The target is a nucleotidyltransferase from Thermococcus, and the sequence shown may be one domain of it. The binder is a nanobody, and both chains are numbered sequentially.

Target: MKEKELIKETVVEVCRELGIGLEDIILFGSRARGDFRKDSDWDILIVTGRELSWRERLHLSGEIRKRLAKRGMPIDVLIISREKLDKLKNDPGYVYSYALSEGIRV

Starting nanobody: QVQLQESGGGSVQAGGSLTLSCAASGYTSSIIGDGWFRQAPGKENEGVAAIYPLLGTTTYADSVKGRFTISRDNAKDTVYLRMNSLKPEDTAIYYCASEQNILGGGGKYDYWGQGTQVTVSS

This is the structural model for those sequences.
Amino acid sequence: MKEKELIKETVVEVCRELGIGLEDIILFGSRARGDFRKDSDWDILIVTGRELSWRERLHLSGEIRKRLAKRGMPIDVLIISREKLDKLKNDPGYVYSYALSEGIRV
Amino acid sequence: QVQLQESGGGSVQAGGSLTLSCAASGYTSSIIGDGWFRQAPGKENEGVAAIYPLLGTTTYADSVKGRFTISRDNAKDTVYLRMNSLKPEDTAIYYCASEQNILGGGGKYDYWGQGTQVTVSS
Repeated sequence: MKEKELIKETVVEVCRELGIGLEDIILFGSRARGDFRKDSDWDILIVTGRELSWRERLHLSGEIRKRLAKRGMPIDVLIISREKLDKLKNDPGYVYSYALSEGIRV
Repeated sequence: QVQLQESGGGSVQAGGSLTLSCAASGYTSSIIGDGWFRQAPGKENEGVAAIYPLLGTTTYADSVKGRFTISRDNAKDTVYLRMNSLKPEDTAIYYCASEQNILGGGGKYDYWGQGTQVTVSS
């Protein structure tokens, strides 16, 4: 799908520019399930190799959203380190169990 | 800056119902989600339910599925936990937590309420 390729290219490029180790990109939500409407947002989870500061997450998510919005693709970005994801993936108080249960690696 | 205040706790007999509210103030951006957690005496904090308005989804612990319903009134910045068919094992201090979208996730709720006691007698 061209949209998934565009997401991957954009995330990889921004992470490289910011010096952030990218481990995974997971598409979830209605776009992953296939029950989306035409105007549904694209929900992505970005898994990084290390914990990012609040400022780093703001910069990474903001740049990715900006670039994809220019291409007509509004997205919601969640960011988590691999270590934290492994800790929280089974906790129903956090989104990550939901994202992993239906997600598609990009 | 963001402040969360739980209310609606109390004592109820098994089989009863309670609705918890968590009113928030001071948000500077839209939210990613809200979660409810609980802590029984001598036990670790455990996730109960979460709502993710932008994703249009909710999650529940297996122990509460079918009995509890999480919802959010975005105009009031208030999240609710409606608890039906309460059992003695639901006895705990219940906490709400919230995460703003601008913070980008990170695997940590940034804001927590002070908690409200729920006691279910047999």

Nothing here is measured in a lab: the structures are computed, and each effect is called from how a structure prediction model scores the interface.

## Thr57 and Lys108

What happens with alanine in place of Thr57 and glutamate in place of Lys108? In the nanobody's CDR2, Thr57 lies against the target's Tyr98. In CDR3, Lys108 only grazes the target's Lys84 and Tyr94.

The variant is superior by the score and becomes the best design so far. Ala57 still rests on Tyr98, while Glu108 forms a salt bridge with the target's Lys87 and reaches Leu88. An acidic side chain probably suits this lysine-bearing surface better than another lysine, though the two mutations are not separated.

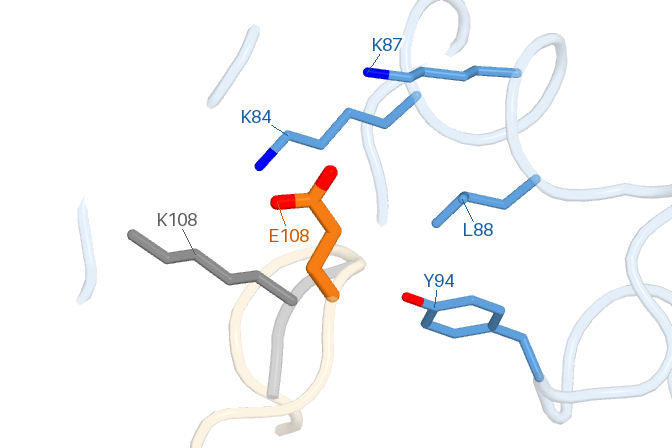
Glutamate in place of Lys108, near target residues Lys84, Lys87, Leu88 and Tyr94, with the old side chain in gray, the new one in orange and the target's residues in blue. Only one of the repeated predictions is pictured each time, with dashes for its possible hydrogen bonds; the text goes by what most predictions agree on, which may be fewer bonds.

## Tyr52 and Tyr109

Can leucine replace Tyr52 while phenylalanine replaces Tyr109? Tyr52, in CDR2, covers the target's Tyr94, Val95 and Tyr98, and its side chain hydrogen-bonds to the backbone of Val95. Tyr109, in CDR3, lies on Gly93 and Tyr94, with a side-chain hydrogen bond to the backbone of Gly93.

By the score this variant is far inferior, so the best design so far is kept. The model finds no placement it trusts, which leaves no new contacts to read. Leucine removes an aromatic ring and phenylalanine removes a hydroxyl; either loss could matter.

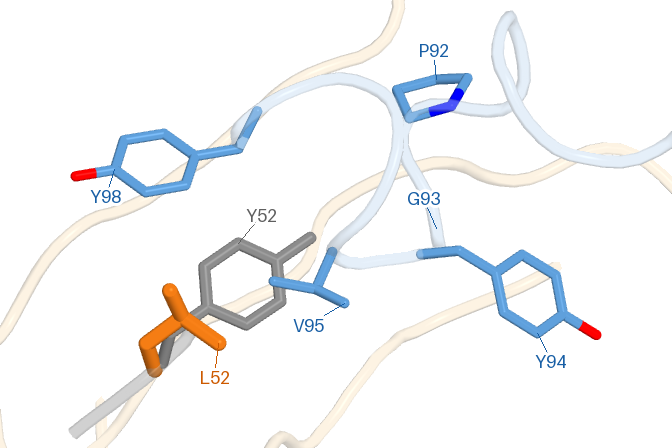
Leucine in place of Tyr52, laid onto the earlier design's pose, near target residues Pro92, Gly93, Tyr94, Val95 and Tyr98.

## Ala50 and Gly106

How does the interface take valine in place of Ala50 and glutamine in place of Gly106? Ala50, in CDR2, sits against the target's Gly93. Gly106, in CDR3, lightly brushes Glu51, Arg57, Ile79 and Lys84.

Far inferior by the score, the variant is dropped. Again the predicted placement is too uncertain to interpret. Both mutations add bulk where a very small residue meets the target, so crowding is a reasonable suspicion, but the pair can't say at which position.

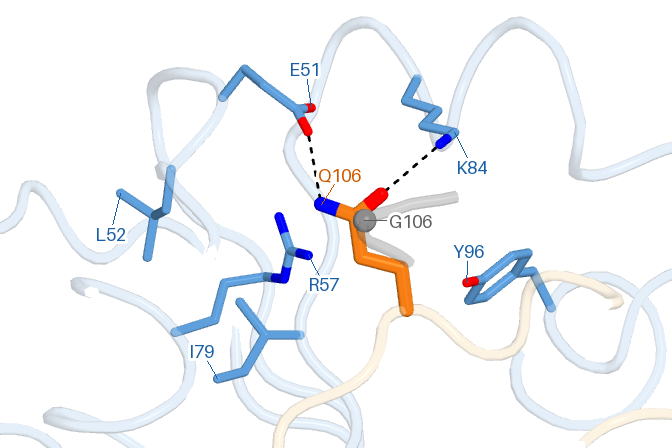
Glutamine in place of Gly106, near target residues Glu51, Leu52, Arg57, Ile79, Lys84 and Tyr96.

## Gly35

Is there room for histidine in place of Gly35? This CDR1 glycine makes only slight contact with the target's Gly93.

The score puts the variant far below the best design so far, which stays unchanged. With no reliable pose, the cause can't be seen directly. This mutation stands alone, however, so the drop belongs to it, and the likeliest reason is size: histidine is much larger than glycine.

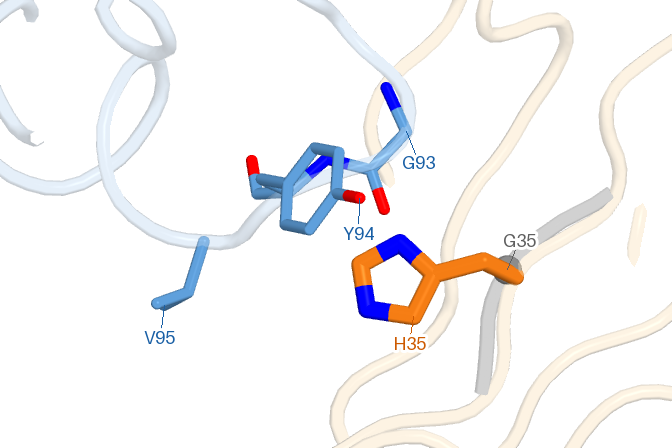
Histidine in place of Gly35, laid onto the earlier design's pose, near target residues Gly93, Tyr94 and Val95.

## Leu55 and Tyr109

What if valine takes the place of Leu55 and asparagine the place of Tyr109? Leu55, in CDR2, touches the target's Phe28, Asp43 and Tyr98. Tyr109 still has its contacts with Gly93 and Tyr94 and its hydrogen bond to the Gly93 backbone.

This variant, too, is far inferior by the score and goes no further. No dependable interface is predicted. Valine offers less greasy surface than leucine, and asparagine has no aromatic ring; the result doesn't divide the blame.

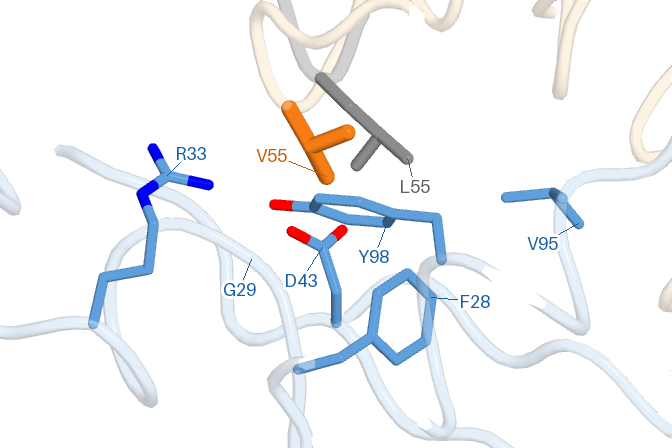
Valine in place of Leu55, near target residues Phe28, Gly29, Arg33, Asp43, Val95 and Tyr98.

## Tyr109 alone

How much rests on one hydroxyl, with phenylalanine in place of Tyr109 as the only mutation? The tyrosine's ring lies on the target's Gly93 and Tyr94, and its side chain hydrogen-bonds to the backbone of Gly93.

A great deal, it seems: the variant is far inferior by the score, and the best design so far remains. The model again offers no trustworthy pose. Since phenylalanine keeps the ring and lacks only the hydroxyl, the lost hydrogen bond is the natural suspect.

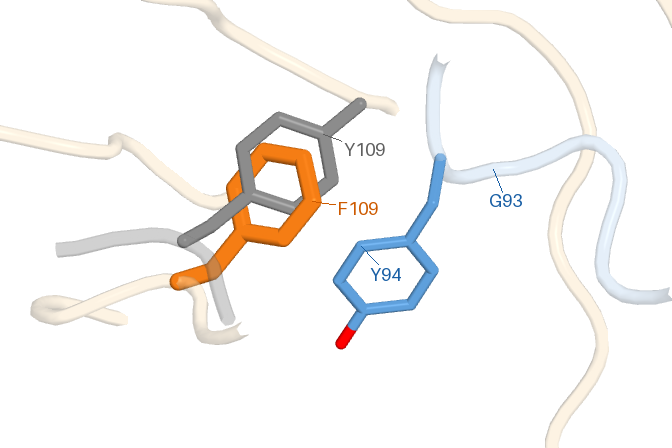
Phenylalanine in place of Tyr109, near target residues Gly93 and Tyr94.

## Tyr52 and Ile102

Does the same exchange, phenylalanine in place of Tyr52, act alike in CDR2 when leucine also replaces Ile102? Tyr52 contacts the target's Tyr94, Val95 and Tyr98 and hydrogen-bonds to the Val95 backbone. Ile102, in CDR3, has no lasting contact with the target.

Here the variant is superior by the score, and both mutations are carried forward. Phe52 stays on Tyr94 and Val95 but gives up the hydrogen bond, and Leu102 still has no stable partner. Glu108 also loses its salt bridge with Lys87. The contacts don't explain the gain; they suggest only that the ring at 52 can serve without its hydroxyl.

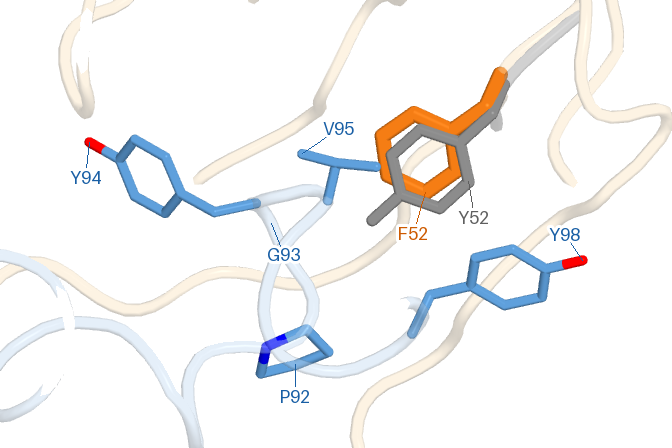
Phenylalanine in place of Tyr52, near target residues Pro92, Gly93, Tyr94, Val95 and Tyr98.

## Leu55

What does phenylalanine do in place of Leu55? The leucine now lies against the target's Phe28 and Tyr98.

By the score, the variant is superior, and it is the new best design so far. Phe55 touches Phe28, Asp43, Leu78, Val95 and Tyr98. A larger, aromatic side chain probably covers more of this mostly hydrophobic patch, and as the only mutation it accounts for the gain.

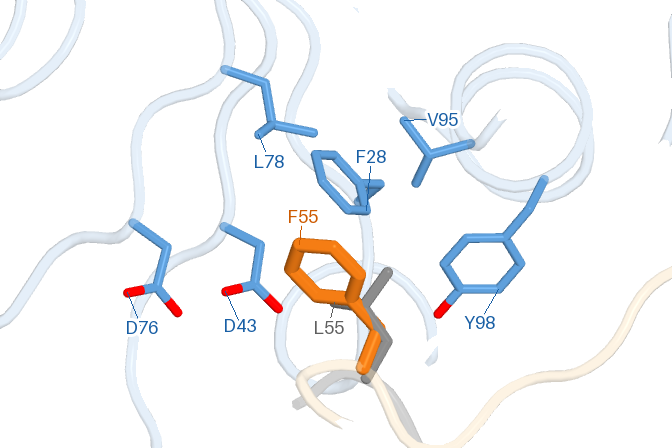
Phenylalanine in place of Leu55, near target residues Phe28, Asp43, Asp76, Leu78, Val95 and Tyr98.

## Gly107 and Tyr109

Can charge work here, with glutamate in place of Gly107 and arginine in place of Tyr109? Gly107, in CDR3, gives a backbone hydrogen bond to the target's Tyr96. Tyr109 keeps its place on Gly93 and Tyr94.

The variant is inferior by the score and is set aside. Glu107 does gain salt bridges with the target's Arg57 and Lys84, but it also sits near the acidic Glu51, and Glu108 loses its own salt bridge with Lys84. Arg109 keeps the hydrogen bond to Gly93 but rests only on Tyr94. The missing aromatic ring may count, though the pair hides each share.

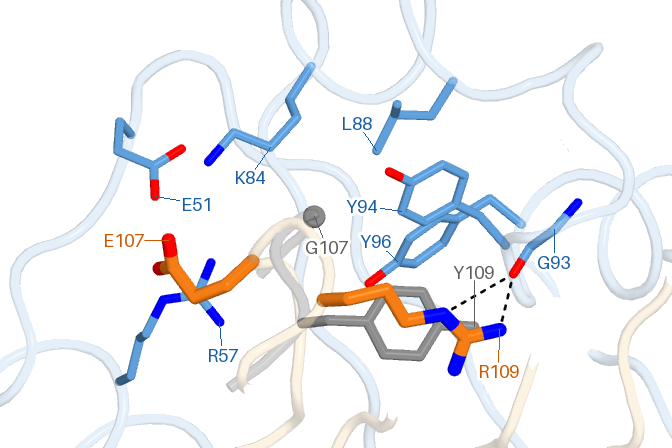
Glutamate in place of Gly107 and arginine in place of Tyr109, near target residues Glu51, Arg57, Lys84, Leu88, Gly93, Tyr94 and Tyr96.

## Ala50 and Thr59

Would longer side chains reach further, with leucine in place of Ala50 and arginine in place of Thr59? Ala50 sits on the target's Gly93. Thr59, also in CDR2, touches Pro92 and Tyr98, and its side chain hydrogen-bonds to the Pro92 backbone.

This one is far inferior by the score, and the best design so far holds. The whole pose shifts. Leu50 still meets Gly93, but Arg59 keeps only Pro92 and loses the hydrogen bond, while the nanobody's Phe37 leaves Gly93 and Tyr94. Added bulk probably pushes the binder out of place, from one position or both.

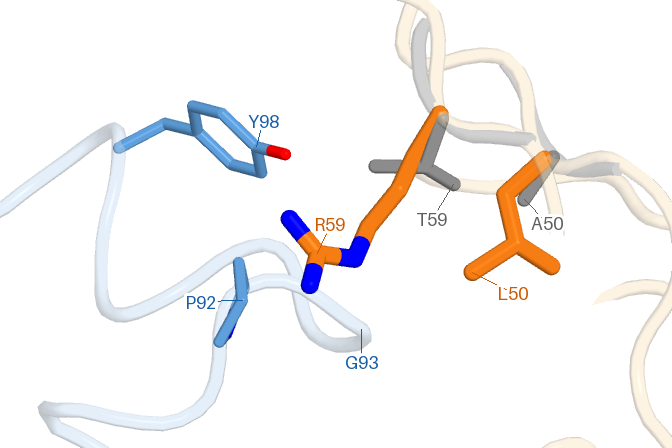
Arginine in place of Thr59 and leucine in place of Ala50, with the old binder laid onto the new pose, near target residues Pro92, Gly93 and Tyr98.

## Phe55 and Gly105

What follows from leucine in place of Phe55, together with asparagine in place of Gly105? Phe55 spans the target's Phe28, Asp43, Leu78, Val95 and Tyr98. Gly105, in CDR3, just grazes Arg57.

Judged by the score, the variant is inferior and is not kept. Leu55 reaches only Phe28 and Tyr98, and Asn105 grazes Arg57 much as glycine does. The smaller, non-aromatic side chain at 55 fits the result, although a part played by Asn105 can't be excluded.

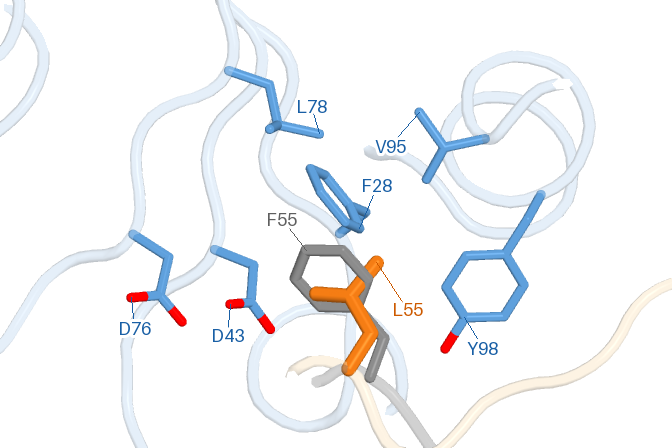
Leucine in place of Phe55, near target residues Phe28, Asp43, Asp76, Leu78, Val95 and Tyr98.

## Thr59 and Gly106

How do leucine in place of Thr59 and tryptophan in place of Gly106 fare? Thr59 combines contact with the target's Pro92 and Tyr98 with its hydrogen bond to the Pro92 backbone. Gly106 skims several residues, among them Glu51, Arg57, Ile79 and Tyr96.

Poorly: the variant is far inferior by the score, leaving the best design so far in place. Leu59 holds on to Pro92 and Tyr98 but, being nonpolar, can't make the hydrogen bond. Trp106 gains a backbone hydrogen bond to Tyr96, yet its bulk may be hard to fit. Either mutation could drive the loss.

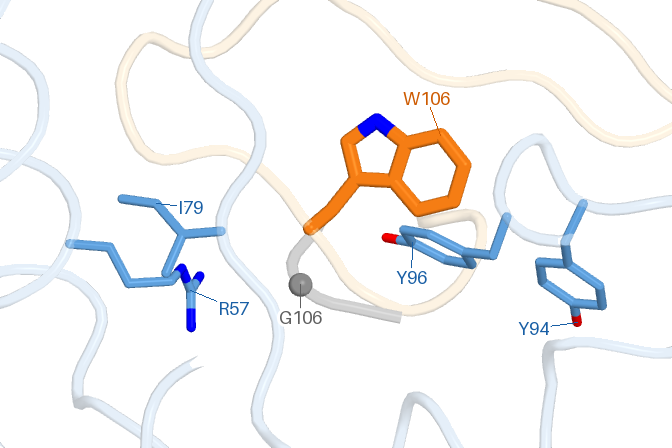
Tryptophan in place of Gly106, near target residues Arg57, Ile79, Tyr94 and Tyr96.

## Glu99 and Gln100

Can residues away from the target matter, with leucine in place of Glu99 and glutamate in place of Gln100? Neither of these CDR3 residues has a lasting contact with it.

They can: the variant is superior by the score and becomes the best design so far. The new side chains don't settle on the target either. Elsewhere, Phe55 gains a backbone hydrogen bond to Tyr98, Gly104 gains one to Arg57, and Leu102 meets Asp76, while Gly107 loses its backbone hydrogen bond to Tyr96. Why these two mutations help is not clear from the contacts.

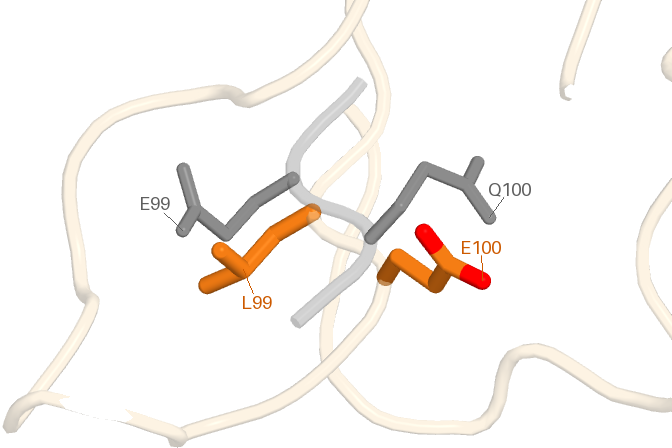
Leucine in place of Glu99 and glutamate in place of Gln100, with no target residue close enough to be drawn.

## Ala57 and Tyr109

What do arginine in place of Ala57 and valine in place of Tyr109 bring? Ala57 rests on the target's Tyr98, and Tyr109 holds Gly93 and Tyr94 as before.

The result is far inferior by the score, and neither mutation is kept. The nanobody's Arg57 stays on Tyr98 and forms a salt bridge with the target's Glu102, but it also comes near Arg33, which is likewise positive. Val109 touches only Tyr94. Having neither ring nor polar group, valine can't replace what tyrosine does, which may be much of the problem.

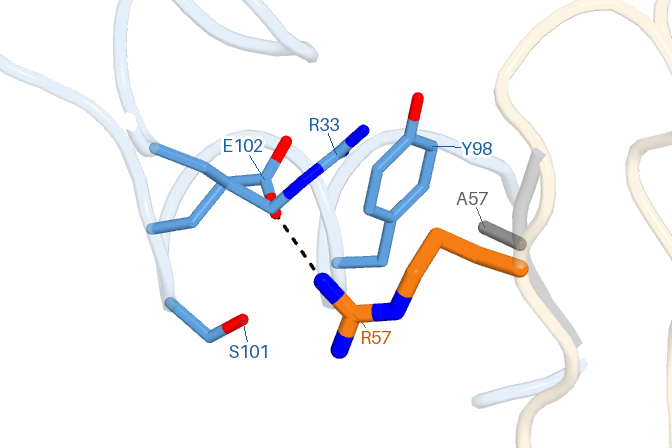
Arginine in place of Ala57, near target residues Arg33, Tyr98, Ser101 and Glu102.

## Ala50 alone

Does a flexible side chain fit, with methionine in place of Ala50 and nothing else changed? The alanine lies on the target's Gly93.

By the score the variant is far inferior, and alanine stays. Met50 still touches Gly93, but Gly47 loses its backbone hydrogen bond to the target's Asp91, and Gly105 loses its backbone pairing with Ile79. Size is the likely trouble, and this time no second mutation shares the blame.

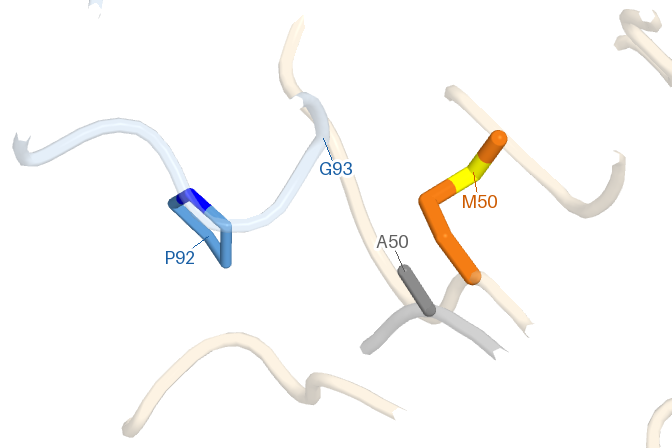
Methionine in place of Ala50, near target residues Pro92 and Gly93.

## Phe52 and Leu102

Is a bigger ring useful, with tryptophan in place of Phe52 and proline in place of Leu102? Phe52 lies on the target's Tyr94 and Val95, and Leu102 on Asp76.

The variant is inferior by the score, so the best design so far stands. Trp52 touches more, adding Gly93 and Tyr98, while Pro102 merely skims Arg65. Around them, Leu103 leaves Trp54 and Phe55 loses its backbone hydrogen bond to Tyr98. Wider contact at 52 evidently doesn't make up for the rest, but the contacts don't show which mutation costs more.

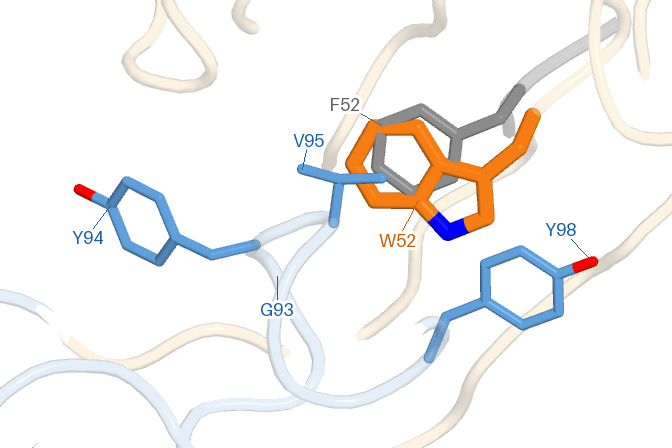
Tryptophan in place of Phe52, near target residues Gly93, Tyr94, Val95 and Tyr98.

## The design that remains

The overall best is the variant from the Glu99 and Gln100 trial. It carries Phe52, Phe55, Ala57, Leu99, Glu100, Leu102 and Glu108, and is far superior to the starting nanobody by the score.

Final nanobody: QVQLQESGGGSVQAGGSLTLSCAASGYTSSIIGDGWFRQAPGKENEGVAAIFPLFGATTYADSVKGRFTISRDNAKDTVYLRMNSLKPEDTAIYYCASLENLLGGGGEYDYWGQGTQVTVSS

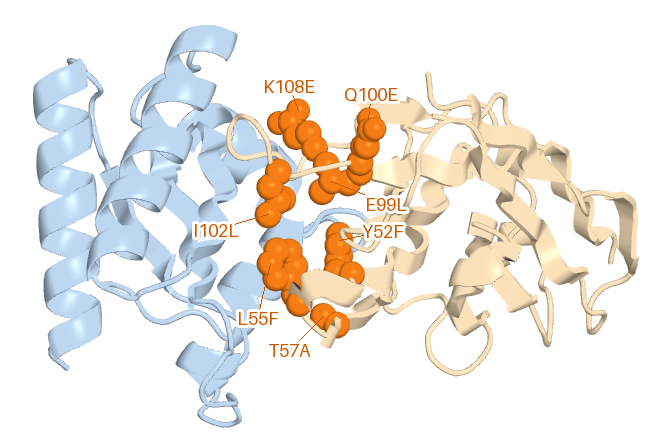
The whole final complex, with the target in pale blue, the binder in pale orange and the side chains that differ from the start as orange spheres.

## What this target wants from a binder

The predictions favor a tyrosine at 109, where a ring meets Gly93 and Tyr94 and a hydroxyl can hydrogen-bond to the Gly93 backbone. Phenylalanine alone fails there by the score, and asparagine, arginine and valine fall short in paired variants.

They also favor phenylalanine at 55, over the hydrophobic patch around Phe28, Leu78, Val95 and Tyr98. At 52, phenylalanine serves well, while leucine and tryptophan appear only in inferior pairs. Thr59 seems worth keeping for being small and polar beside Pro92, and a glutamate at 108 suits the nearby lysines, though both readings rest on paired mutations.

What to avoid is bulk at the tight spots. Ala50 and Gly35 should stay small, as single mutations show, and Gly106 probably should too. Extra contacts or salt bridges are no guarantee of a better score, and the gain from changing 99 and 100 is a reminder that some predicted effects have no visible cause at the interface.